The target was the FAD assembly factor SdhE from Alphaproteobacteria.

Target sequence: MSSLKETPEARRKRLLWRASHRGMREMDLLLGGFARTHLDRLTGSELDELEAIIGLPDRELMGWILGDHPVPQLQATATLKALLSFRP

Starting minibinder sequence: SAEAEATVVEADGNHLVIEVTLIDPDDEIASYDVFVLVEEDGKATSAEASGTESGPVEVELPVVPDLVTIYVEIKDEDGDQVGELLRAVIRLPQ

In silico complex, binder last:
């Protein structure tokens, strides 16, 4: 039973779709904007980092954006730091 | 416990009708988004739809597909994802 492999182009479209459909306008603009700006240039490991960020709930991401909570060391990747400094 | 299922119930050229079935025993789901992805020769094209209850949604793709990947994200009233992202790979009749 072969599941067809997701190509890099398909992966980027899926990630852009998920980043852009958060249901919160600020998150759509920030995360969707970041994805639109950077996805084509990300490498495999950076893309893995972005995918993990996209999988997080908006409440957690907003807490980091607003400075309400520190970013846990294990989640403080270069990609997350770039997102948190991104201006949409 | 909240989850979604999706099947293609009609495929007419580039027009698809997708039946979305919500399994929502705790009444957690407020809405869902559907993303349909077609890959050919390393190129990807897509279409989107959304809804709030079980039933058909329609999408128009830029190509006539023979294989589609359907994602469904179910969301609560706050817009947060409920459960896991559904992924279904479906081969369409010729």

All structures and effects on binding described here were computed, and none was measured.

The first design, G42R/K43H/Q81V, ranked far below the starting binder and gave no reliable model of the complex. G42 and K43 had only grazed target E9, whereas Q81, in a binder loop, had hydrogen-bonded to target R18. A valine side chain cannot form that bond, but the three replacements were not separated.

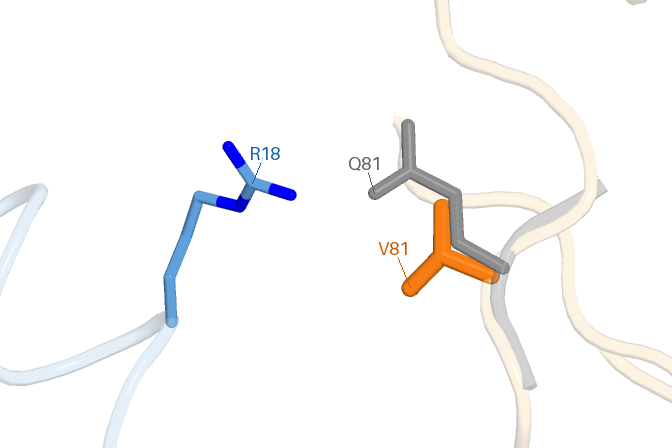
Q81V overlaid on the earlier pose near target R18, with the old side chain gray, the new one orange and target residues blue. Each close-up shows one of several predicted models, with close polar atoms joined by dashes; the text follows the consensus of the predictions, so the two can differ.

E48A left the ranking essentially unchanged and was not retained. On binder strand 4, E48 had packed against target W17 and hydrogen-bonded to target H21. Alanine made no steady contact, and binder L85 also lost its packing on W17, so these interactions appeared dispensable here.

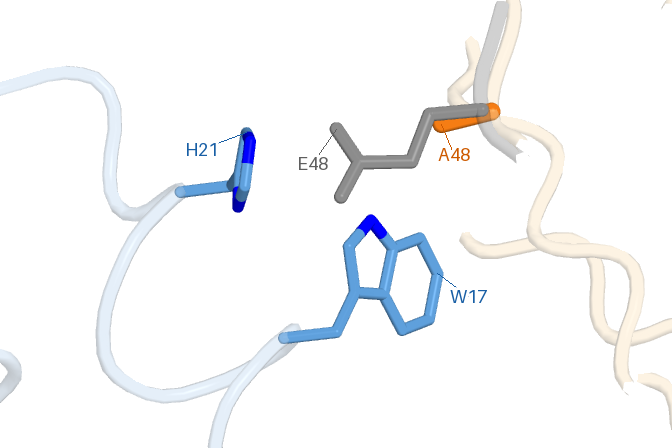
E48A beside target W17 and H21.

The predicted effect of T45P/G79D/Q81D was strongly negative, and the binder could not be placed with confidence. T45 and G79 had been marginal contacts of target K13 and R22, respectively. Proline may have disrupted strand 4, or the shorter aspartate at 81 may have failed to reach target R18.

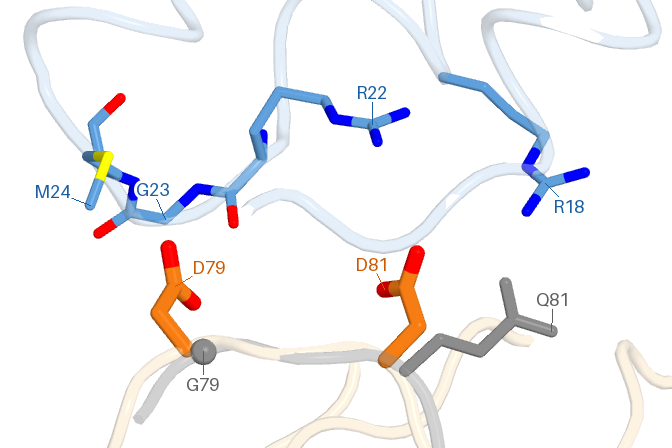
Q81D and G79D overlaid on the earlier pose near target R18, R22, G23 and M24.

E48K was far inferior by the score, with no dependable binding pose. Since alanine had been tolerated here, losing the glutamate's contacts with target W17 and H21 was an unlikely explanation. More probably, a long, positive side chain suited this arginine- and lysine-rich face of the target poorly.

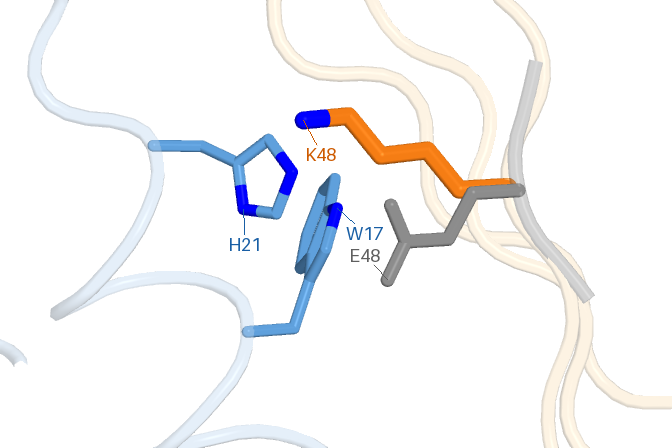
E48K overlaid on the earlier pose beside target W17 and H21.

With L37V/K43E/A44S, the modelled interface deteriorated sharply and its geometry became uncertain. L37, on binder strand 3, had packed on target A10 and K13, while A44, on strand 4, had packed on both and on E9, which K43 only brushed. The shorter valine may have left a gap against the target helix, although this design alone could not show that.

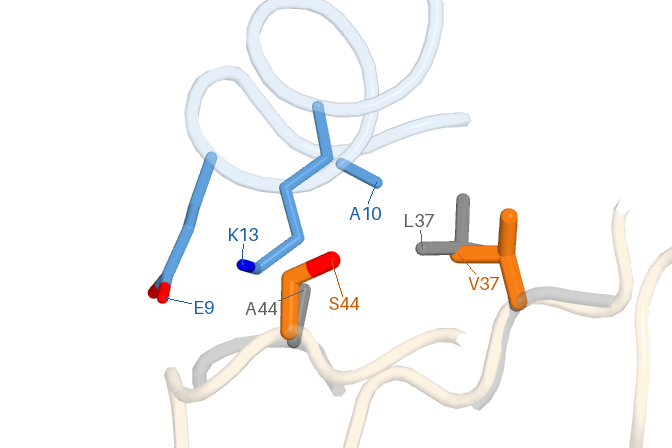
A44S and L37V overlaid on the earlier pose near target E9, A10 and K13.

E39K was expected to hurt binding severely, and no convincing complex emerged. From strand 3, E39 had hydrogen-bonded to the side chain and backbone of target T7 and packed on T7 and A10. Lysine reverses the charge and cannot accept hydrogen bonds, which probably removed an anchor just ahead of the target helix.

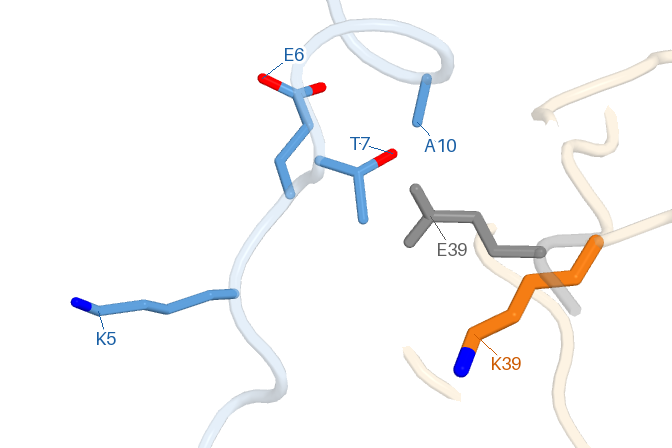
E39K overlaid on the earlier pose near target K5, E6, T7 and A10.

A44S alone ranked far higher and became the running best. Where alanine had packed on target E9, A10 and K13, serine only lightly touched E9 and K13. Elsewhere, binder L85 gained packing on target R14, and binder R87 on target E6. A small polar residue may have let the binder settle more favorably, but the local contacts did not explain so large a gain. The result also pointed away from serine as the cause of the L37V/K43E/A44S decline.

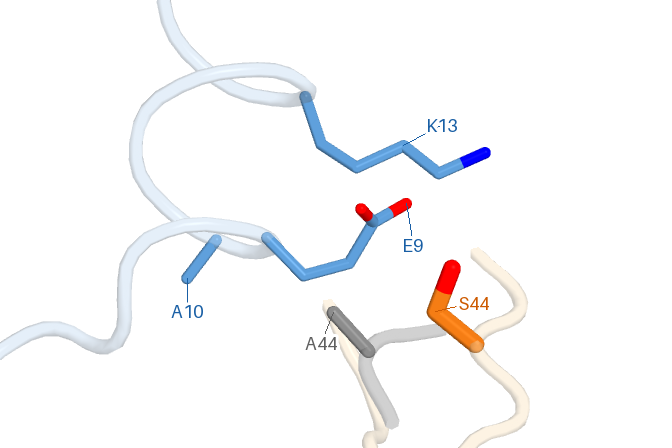
A44S beside target E9, A10 and K13.

R87E, made on the A44S background, had a large negative predicted effect and left the pose unresolved. R87, on binder strand 7, had hydrogen-bonded to the backbone of target L4 and packed on target E6. Glutamate cannot donate such a bond and would bring a like charge close to E6.

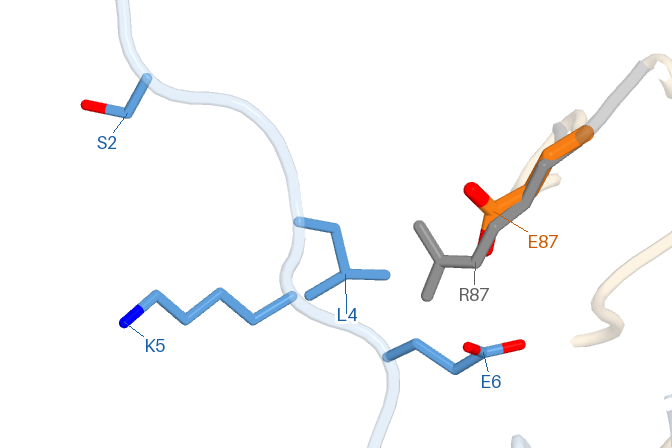
R87E near target S2, L4, K5 and E6.

F35W/L85Y/A88G fell far below the running best, without a trustworthy docked arrangement. On the binder, F35 had packed on target K13 and W17, L85 had packed on target R14 and W17, and A88 had made no steady contact. Larger aromatic rings may have crowded W17, or glycine may have loosened strand 7.

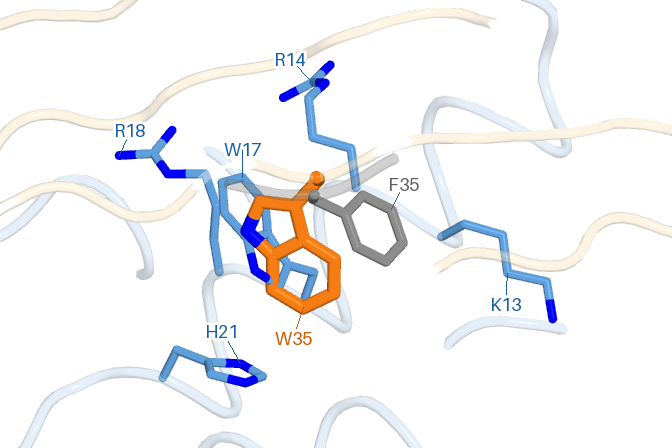
F35W overlaid on the earlier pose near target K13, R14, W17, R18 and H21.

R91M was plainly inferior by the score. Neither arginine nor methionine at this strand 7 position touched the target consistently, so the contacts offered no explanation.

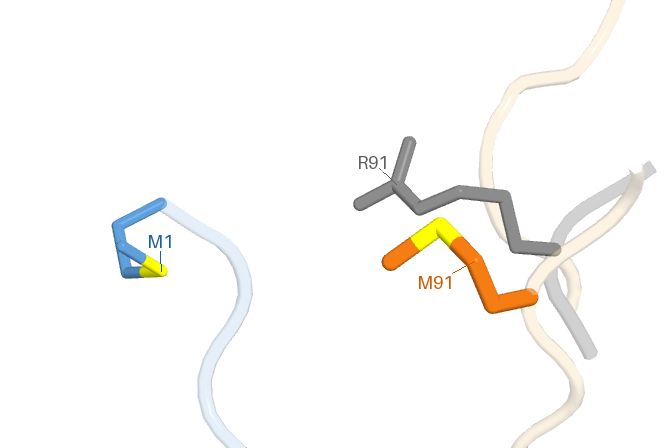
R91M shown with target M1.

R87L ranked much lower than the running best, and its placement on the target was unreliable. Leucine avoided the charge conflict of glutamate but likewise could not replace the arginine's hydrogen bond to the backbone of target L4. Hydrophobic bulk alone therefore seemed insufficient beside target E6.

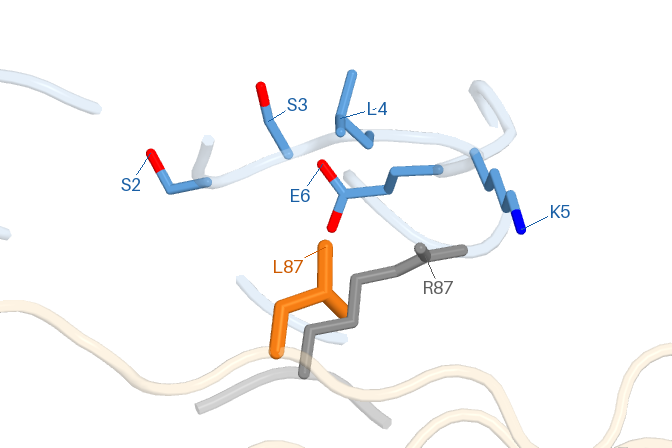
R87L near target S2, S3, L4, K5 and E6.

R87G also caused a steep predicted decline, with no well-defined complex. Glycine removed the side chain that had reached target L4 and E6. With acidic, hydrophobic and minimal residues all faring badly, the likeliest common cause was the loss of the arginine's long, positive hydrogen-bond donor.

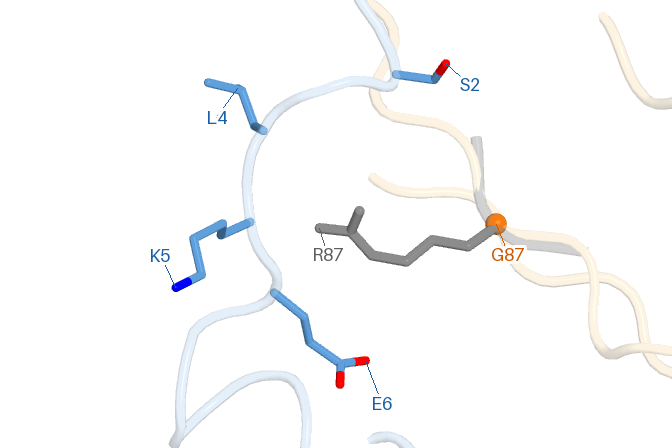
R87G overlaid on the earlier pose near target S2, L4, K5 and E6.

For E39A, the predicted effect was strongly negative and the binding mode uncertain. In the running best, E39 had both hydrogen-bonded to and packed on target T7. Alanine removed the carboxylate without adding positive charge, suggesting that loss of the T7 interaction could also account for the E39K result.

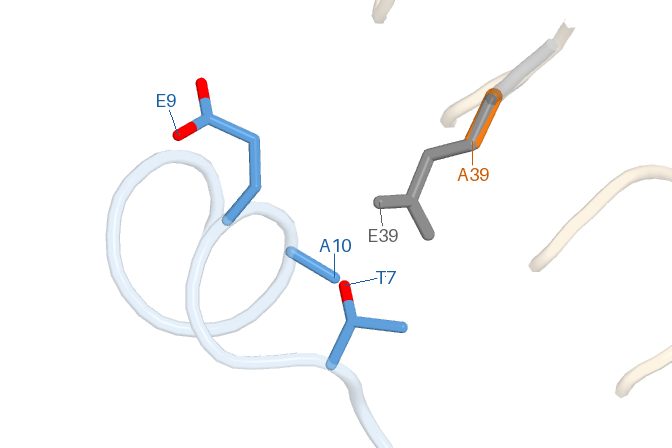
E39A overlaid on the earlier pose near target T7, E9 and A10.

The modelled interface clearly improved with F35M/K43E/L67E, which became the running best. Flexible M35 preserved the phenylalanine's packing on target K13 and W17, and position 43 made no steady contact before or after. On strand 6, E67 formed a hydrogen bond to target S3, where leucine had had no lasting contact, and binder S44 gained packing on target E9. The added bond and greater negative charge may both have helped, but no replacement could be credited individually.

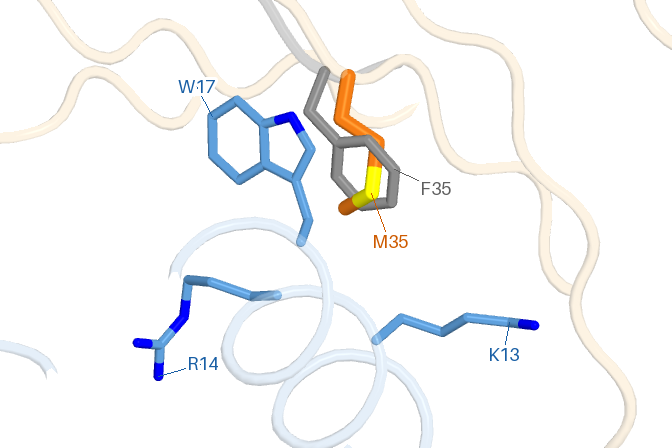
F35M beside target K13, R14 and W17.

E48Q/E67N/R87W ranked far lower than this new running best. Q48 kept the glutamate's contacts with target W17 and H21 and added packing on H21, but N67 lost the bond to target S3. W87 packed on target K5 and E6 without the arginine's bond to the L4 backbone. Binder Y71 gained packing on E6, while binder K75 lost its bond to the H21 backbone. The added packing apparently did not offset the lost hydrogen bonds, in line with the other replacements of R87.

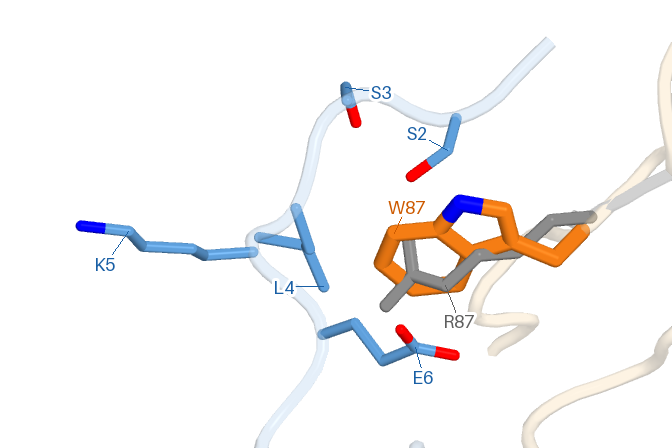
R87W near target S2, S3, L4, K5 and E6.

S44I/E48S/Y71E was expected to hurt greatly and produced no credible pose. S44 had hydrogen-bonded to and packed on target E9, and Y71, on strand 6, had hydrogen-bonded to target E6 while packing on target R14 and W17. Isoleucine added bulk without a hydroxyl, and glutamate exchanged the aromatic ring for a negative charge near E6. Either seemed a likelier cause than losing the E48 contacts with W17 and H21, given the tolerance of E48A.

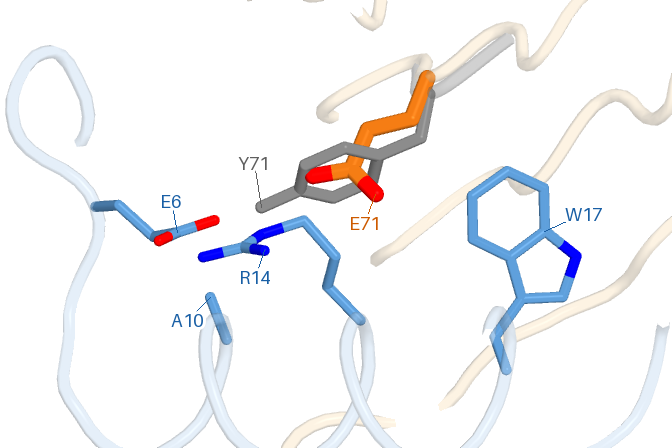
Y71E overlaid on the earlier pose near target E6, A10, R14 and W17.

The best design overall carried F35M/K43E/A44S/L67E. It ranked far above the starting binder, and its interface was predicted with confidence.

Final sequence: SAEAEATVVEADGNHLVIEVTLIDPDDEIASYDVMVLVEEDGESTSAEASGTESGPVEVELPVVPDEVTIYVEIKDEDGDQVGELLRAVIRLPQ

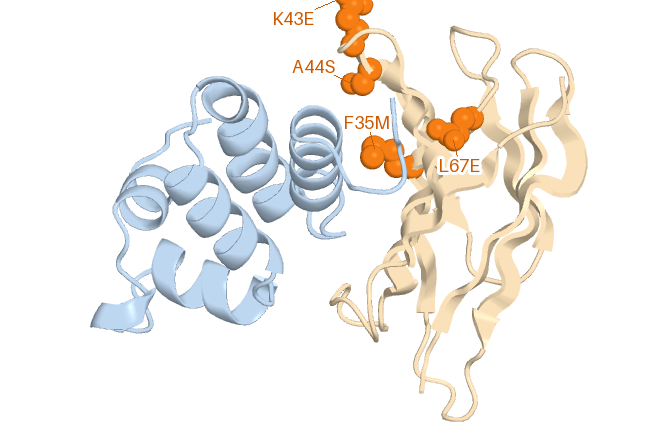
The whole final complex, with the target pale blue, the binder pale orange and side chains that differ from the start as orange spheres.

The predictions favored a binder sheet that covered target A10, K13, R14 and W17 with the hydrophobic or aromatic side chains of M35, L37, Y71 and L85, surrounded by polar contacts. The clearest preferences were for arginine at 87, reaching the target L4 backbone and E6, glutamate at 39, bonding to target T7, and a small hydroxyl-bearing serine at 44, beside target E9. The favored model also paired binder E67 with target S3, binder E73 and Q81 with target R18, and binder K75 with the target H21 backbone, although none was tested in isolation.

The predictions disfavored replacing R87 or E39, placing lysine at 48, where glutamate or alanine sufficed, and, less strongly and for no evident reason, methionine at 91. Shortening L37, enlarging the residues at 35, 44 or 85, and replacing Y71 or Q81 were disfavored only in combination with other replacements, so those cautions remained tentative.